Antibody variants against the methicillin resistance regulatory protein MecI

The surface of MecI covered by this antibody Fv had three parts: an acidic helix near the N-terminus, a proline-rich loop, and a further helix bearing threonines, a leucine and an arginine. Every structure and binding outcome here was predicted by computer, and none was measured.

The MecI sequence: MKLTDAEEQLMEMIWDRDRVFMKDLIESYPDPKPATTTIATLLKRMQNKGFVGYELMGNSRQYFPLVKKSAYFSKQVKGLINNFFGSSAMQFASFFTKETDLSAKELEELKK

The starting antibody: VH: EVTLKESGPALVKPTQTLTLTCTFSGFSLSTSKIGVGWIRQPPGKALEWLANISDTYPNRYNPSLKNRLTISKDTSKNQVVLTMTNMDPVDTATYYCARVGPFYNMVWGQGTMVTVSS VL: DIQMTQSPSSLSASVGDRVTITCLASEDINNFLAWYQQKPGKAPKLLIYAADAPESGVPSRFSGSGSGTDYTLTISSLQPEDFATYYCQQSLDSPHTFGGGTKVEIK

Predicted complex (target, then binder):
Amino acid sequence: MKLTDAEEQLMEMIWDRDRVFMKDLIESYPDPKPATTTIATLLKRMQNKGFVGYELMGNSRQYFPLVKKSAYFSKQVKGLINNFFGSSAMQFASFFTKETDLSAKELEELKK
Amino acid sequence: EVTLKESGPALVKPTQTLTLTCTFSGFSLSTSKIGVGWIRQPPGKALEWLANISDTYPNRYNPSLKNRLTISKDTSKNQVVLTMTNMDPVDTATYYCARVGPFYNMVWGQGTMVTVSS
Amino acid sequence: DIQMTQSPSSLSASVGDRVTITCLASEDINNFLAWYQQKPGKAPKLLIYAADAPESGVPSRFSGSGSGTDYTLTISSLQPEDFATYYCQQSLDSPHTFGGGTKVEIK
């Protein structure tokens, strides 16, 4: 499952906080704040996709990620390799290292 | 106050690679979590979204441009760079960079006109 | 890709008229919709984001409404300075597509 751009933005707020209430998510947006129903609909879509869970804390839901940020972005990078580099991790790595000027340490991490 | 200024060549020959630079004032790309986007508009035609770059997820590209686009940051120069390969006369347009907010709401630079002809 | 169908493509109206511009999305975009005003030779200017939230400094005669797939920009009392082309843009998912634009001419 893939998050839409809007869902990914909201998911970043959840990953940053690990456990978060709707009120806190809305406060992360600039003024004027988004409608509660807009954020609730995004959360429902993300729950249906298996990215977010919640625990009832009195009358409020406390949201938390079901998928780690690292796992999500690793899957996105793998999809990019498959679609644009012929499923060749080496072709991707060559392109990526040319375009980003990575350190020797960072390059060694990528080999794994 | 955040300001943006596009720069690059006014004239490009077909098949060449276009490189455009968006230079920011009033904030630092190395410490800011705002997004940056590129949009173009052919003369007399509608706006077309090209790409976004953000610190929080992979770069986003308009798929209709068939991997011709690369967007990157140069934080040492406080710049965002767009490259577009294999330019064609149909790519003649005004190119804008923009600061992209949490709802992908955009504050635009002034734009730079790029003409592609022999 | 999410297509944005904007209508009308052009209109002509008198000062003081109520003007309505419509954008239809090919799928539910959950209010991830912005409206931009572009005057000739100028960069677009943000009017409305999140379907109904006005940008700072935007005159109160501009309002956004709608949900799901149907969105509307309303100018409640058209002014001479409102001569421009208006664009909607969805930002739910890539590509962040624009409508085709609506040119508003003042009689």

HC and LC mark the antibody's heavy and light chains, and residues with neither label belong to MecI. Numbering runs sequentially along each chain. Each variant was made from the best design so far, called the parent sequence.

1. After LC S94N, the antibody was predicted to hold MecI more loosely than the parent sequence did. This CDR-L3 serine had hydrogen-bonded to D5 through both backbone and side chain. Asparagine can also donate hydrogen bonds, but its extra length may have spoiled the fit. The variant could not be placed reliably and was dropped.

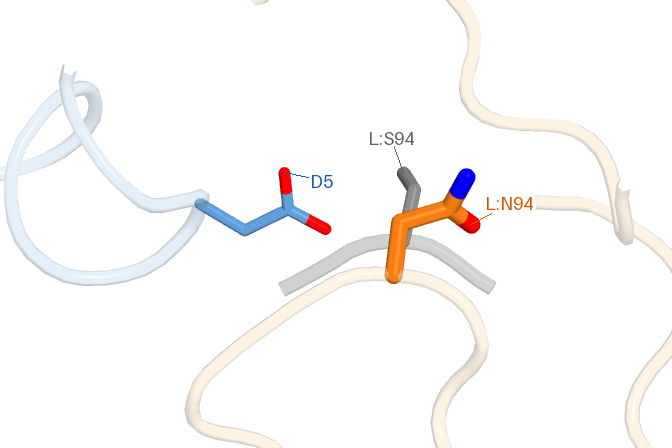
LC S94N beside D5, with the old side chain gray, the new one orange and MecI residues blue. Throughout, dashed lines are the polar contacts of just the one model drawn; the text counts only contacts that most of the models share.

2. Let's talk about LC S94L + LC H96Y. The pair hurt predicted binding and was discarded. Both original CDR-L3 side chains had hydrogen-bonded to D5. Leucine has no side-chain donor and tyrosine reaches farther than histidine, but with no dependable pose, neither could be blamed alone.

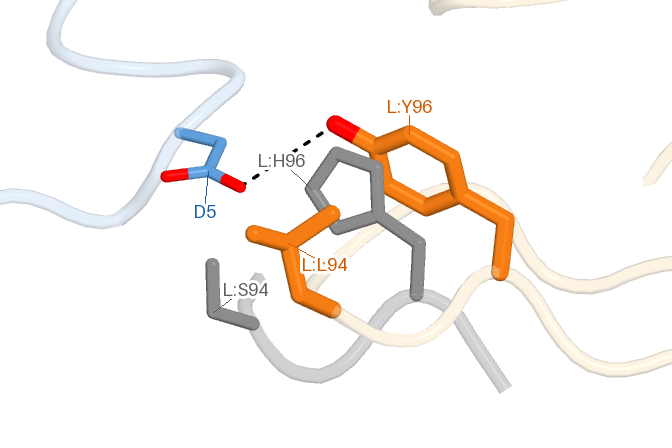
LC S94L + LC H96Y around D5.

3. Relative to the parent sequence, LC N30Y made the modelled interaction weaker. The CDR-L1 asparagine had hydrogen-bonded to the T38 backbone and rested against T41 and R45. A ring may have been too bulky so close to that helix, though its placement was uncertain. Asparagine stayed.

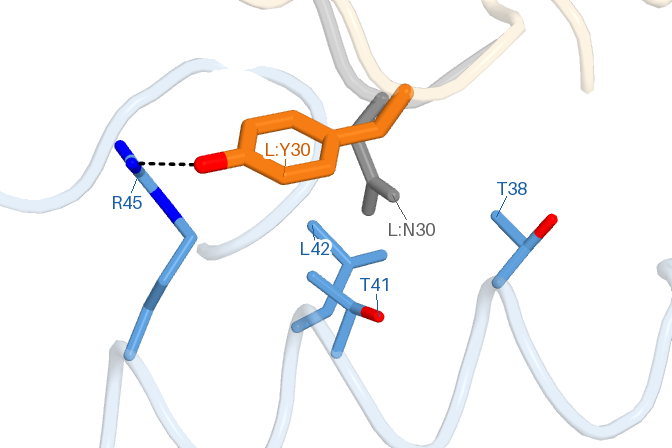
LC N30Y with T38, T41, L42 and R45.

4. After LC L92H, the computed grip on MecI was looser. This CDR-L3 leucine had lain against T4 while its backbone hydrogen-bonded to those of D5 and A6. No trustworthy pose emerged, but a polar imidazole may have been a poor substitute for nonpolar packing. The variant was set aside.

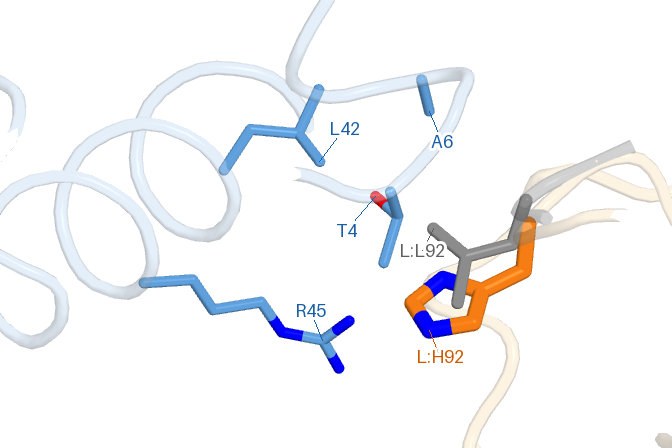
LC L92H overlaid on the parent pose, near T4, A6, L42 and R45.

5. Consider LC S91H. It left predicted binding about the same. The CDR-L3 serine had made no lasting contact, and histidine only grazed A6. Elsewhere, HC Y57 gained a hydrogen bond to the Q9 backbone and packing against E12, while HC Y104 lost its bond to the D5 backbone. These shifts may have cancelled out, and the parent sequence stood.

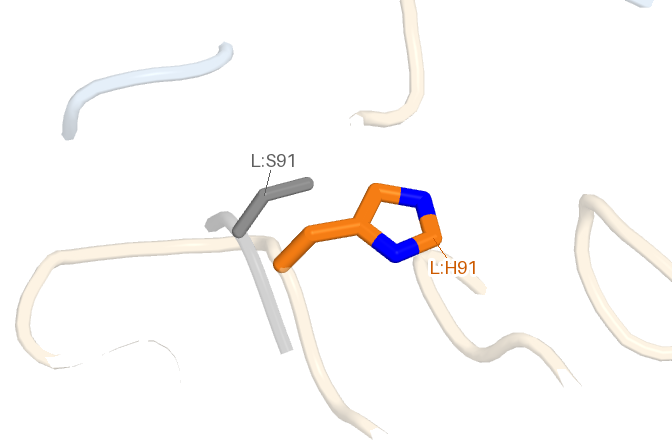
LC S91H, with no MecI residue close enough to draw.

6. Compared with the parent sequence, LC L92A weakened the predicted interaction and was not kept. Alanine could in principle preserve the backbone bonds to D5 and A6, so lost packing against T4 seemed the likelier cause, although the new geometry was unresolved.

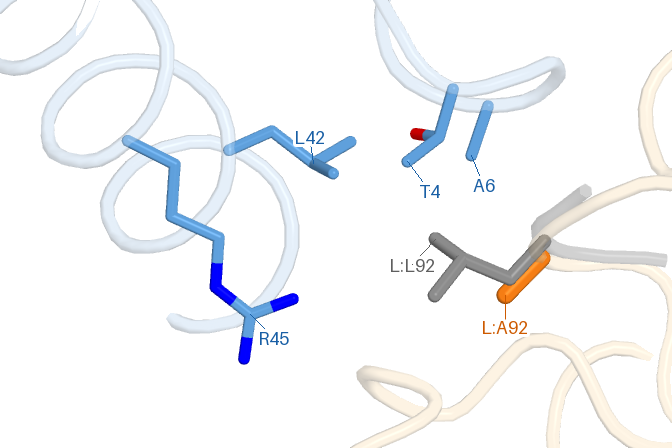
LC L92A with T4, A6, L42 and R45.

7. After HC T56V + LC H96Y, the antibody was expected to hold on less tightly. The CDR-H2 threonine had only brushed E12, whereas the histidine had hydrogen-bonded to D5. Suspicion fell on LC H96Y, shared with variant 2, but it was never tested alone and this complex was too uncertain to interpret. Neither substitution was retained.

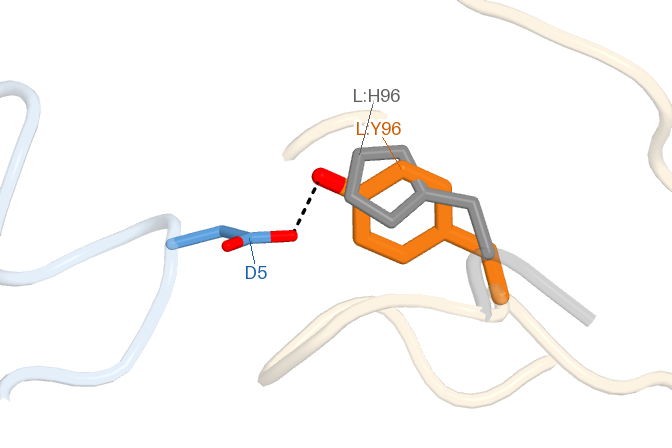
LC H96Y beside D5.

8. Let's turn to LC F32T. It hurt computed binding. The CDR-L1 phenylalanine had nestled against A6, T38 and L42, a largely nonpolar patch that a small, polar threonine probably could not cover. No reliable structure showed where threonine sat, and phenylalanine remained.

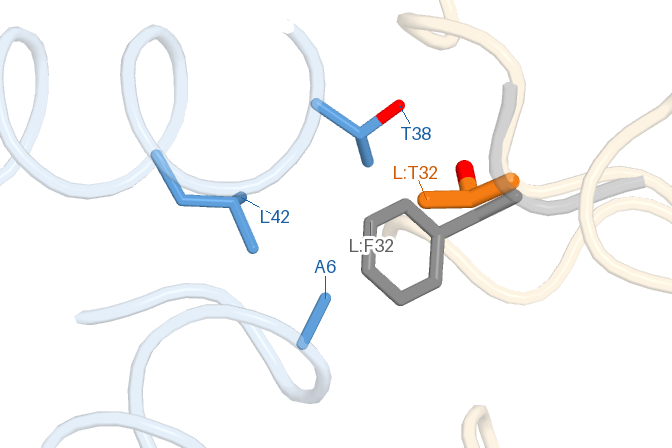
LC F32T overlaid on the parent pose, against A6, T38 and L42.

9. Relative to the parent sequence, LC N30Q + LC H96I made the modelled interaction weaker. Glutamine lengthened the side chain that had reached the T38 backbone, and isoleucine removed a hydrogen-bonding partner of D5. Either could have mattered, and the new contacts were unclear. Both were dropped.

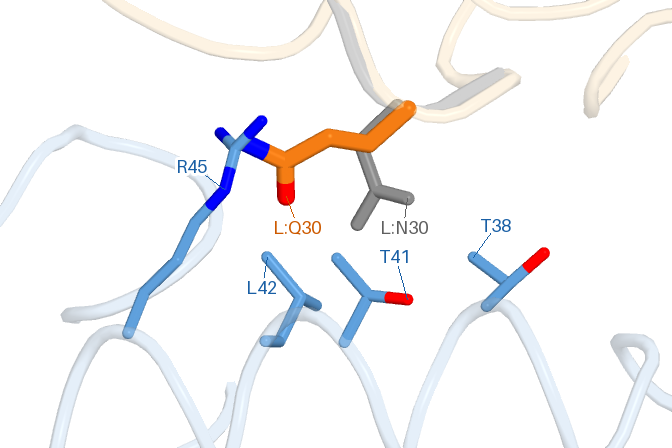
LC N30Q overlaid on the parent pose, with T38, T41, L42 and R45.

10. After LC D93N + LC S94N, the predicted hold was looser. The CDR-L3 aspartate had touched T4 and hydrogen-bonded to the D5 backbone, despite lying near that residue's negative charge. Any relief from neutralizing it may have been outweighed by LC S94N, already unfavorable alone. The variant had no clear pose and was discarded.

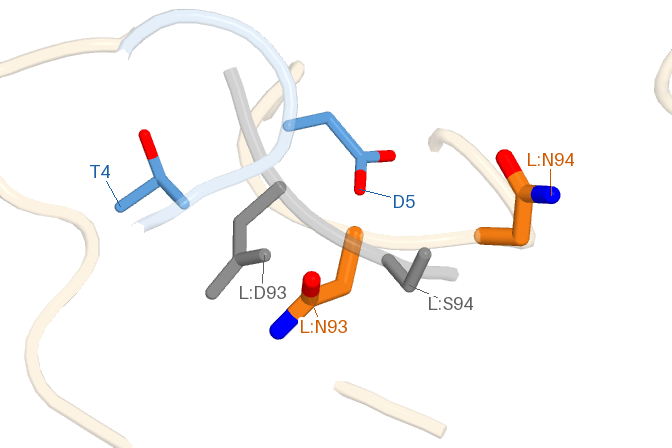
LC D93N + LC S94N beside T4 and D5.

11. Now take HC F103Y + LC D93E. This pair hurt predicted binding and was not kept. The CDR-H3 phenylalanine had leaned on P34, and tyrosine added a hydroxyl there, while glutamate kept a negative charge on a longer arm at the position beside D5. Without a credible pose, the contacts offered no explanation.

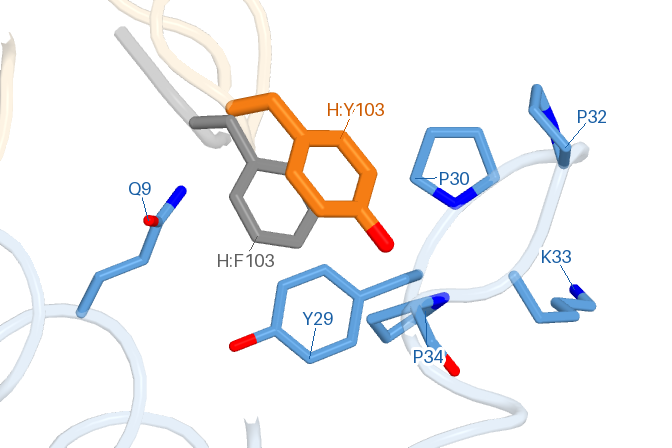
HC F103Y near Q9, Y29, P30, P32, K33 and P34.

12. Relative to the parent sequence, HC K33F made the predicted interaction stronger. The CDR-H1 lysine had found no stable partner, whereas phenylalanine settled against Q9, M13, Y29 and P30. Methionine, tyrosine and proline are good neighbors for an aromatic ring, and covering them apparently outweighed the loss of HC Y104's hydrogen bond and packing with D5. This variant became the parent sequence.

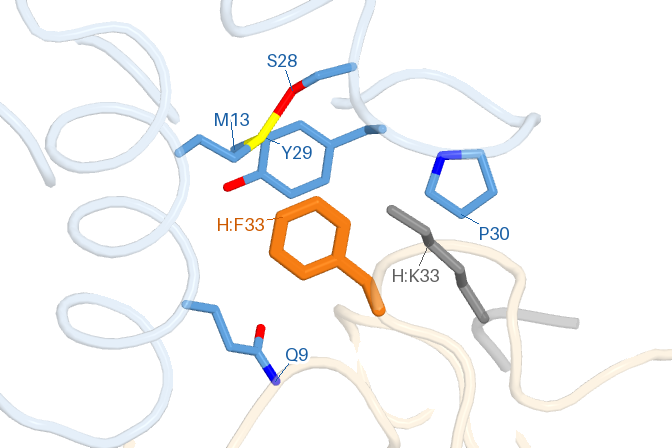
HC K33F, with old and new binders superposed, among Q9, M13, S28, Y29 and P30.

13. After LC P95R, the antibody was predicted to hold MecI far more loosely. The proline had made no persistent contact and the variant could not be positioned with confidence, so contacts did not explain the loss. Proline may have shaped CDR-L3 so that its neighbors could reach D5. It stayed.

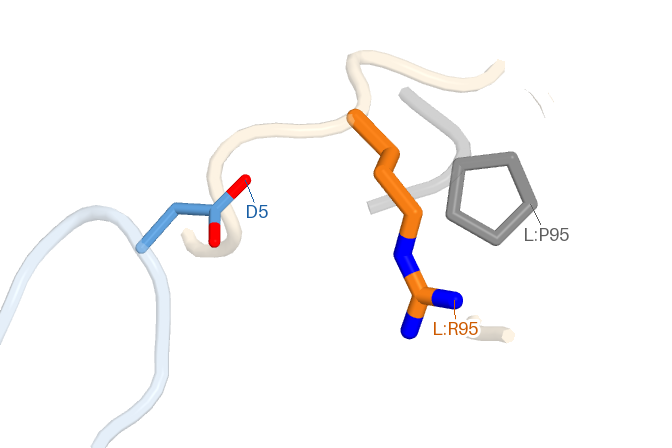
LC P95R overlaid on the parent pose, near D5.

14. Let's talk about LC L92I. It left computed binding essentially unchanged. Isoleucine preserved the backbone hydrogen bonds with D5 and A6 but no longer packed against T4. That particular contact thus seemed dispensable, and alanine's earlier problem may have been a more general lack of nonpolar bulk. The parent sequence kept leucine.

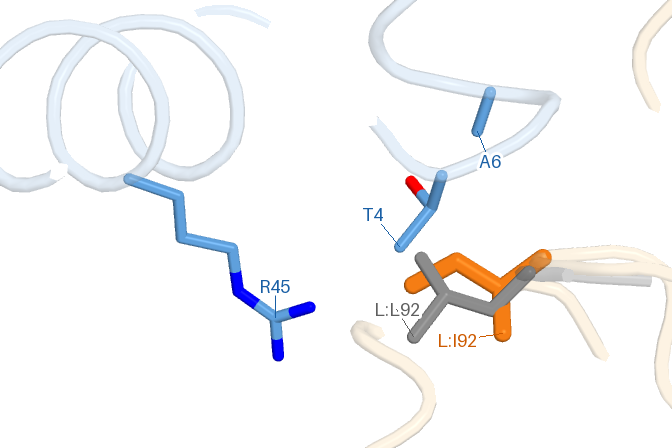
LC L92I with T4, A6 and R45.

15. Against the parent sequence, HC Y57F + HC N105G made the modelled interaction far stronger. The CDR-H2 ring lay against Q9 with or without its hydroxyl, and glycine in CDR-H3 gave up a faint touch on P32. Meanwhile HC P102 moved from Y29 and P30 to A6 and Q9, and HC T31 met P30. Glycine may have let the loop resettle, or the less polar ring may have been easier to bury, but the effects were not separated. Both were carried forward.

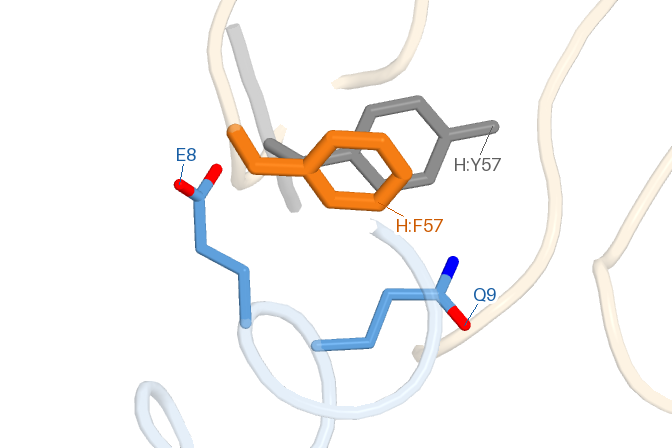
HC Y57F beside E8 and Q9.

16. After HC G101Q + LC L92Y, the antibody was predicted to hold on more tightly. The CDR-H3 glutamine only skimmed P30, where glycine had made no steady contact. Tyrosine kept leucine's contacts, added packing against A6, L42 and R45, and hydrogen-bonded to E7, R45 and, through its backbone, T4. HC F103 gained packing with T38 and LC D28 with R45, while HC T31 and HC I34 left P30 and HC P102 left A6. A hydroxyl-tipped ring plausibly suited this mixed nonpolar and charged patch, though tyrosine was not tested alone. Both substitutions were kept.

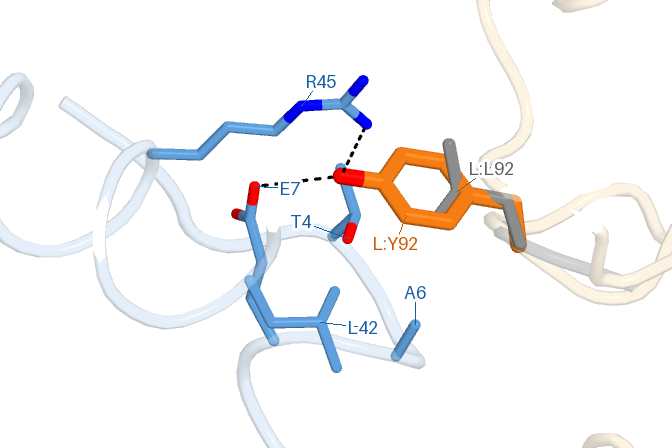
LC L92Y among T4, A6, E7, L42 and R45.

The best design overall therefore carried HC K33F + HC Y57F + HC G101Q + HC N105G + LC L92Y. Its predicted binding was far better than the starting antibody's, and its interface was modelled with confidence.

Its sequence: VH: EVTLKESGPALVKPTQTLTLTCTFSGFSLSTSFIGVGWIRQPPGKALEWLANISDTFPNRYNPSLKNRLTISKDTSKNQVVLTMTNMDPVDTATYYCARVQPFYGMVWGQGTMVTVSS VL: DIQMTQSPSSLSASVGDRVTITCLASEDINNFLAWYQQKPGKAPKLLIYAADAPESGVPSRFSGSGSGTDYTLTISSLQPEDFATYYCQQSYDSPHTFGGGTKVEIK

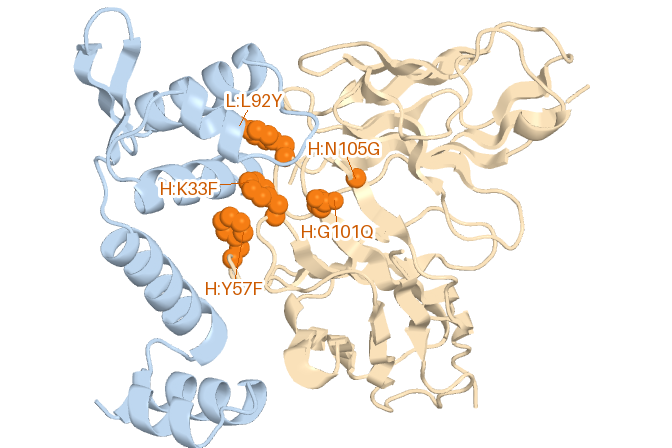
The final complex, with MecI pale blue, the antibody pale orange and side chains that differ from the start as orange spheres.

So what did MecI want from a binder? At the acidic helix, the predictions favored compact hydrogen-bonding partners for D5, namely LC S94 and LC H96, with LC P95 probably shaping their loop. HC R60, never varied, formed salt bridges with D5 and E8. At the other helix, they favored a small amide at LC 30 and an aromatic ring at LC 32, alongside the untested salt bridge from LC D28 to R45.

They also favored phenylalanine at HC 33, over M13, Y29 and P30, and a large, mostly nonpolar side chain at LC 92, where tyrosine did best in company with HC Q101. HC F57 and HC G105 were favored as a pair. The changes to avoid, by these predictions, were shrinking LC 32, putting alanine or histidine at LC 92, enlarging LC 30 or LC 94, probably replacing LC H96, and above all exchanging LC P95 for arginine.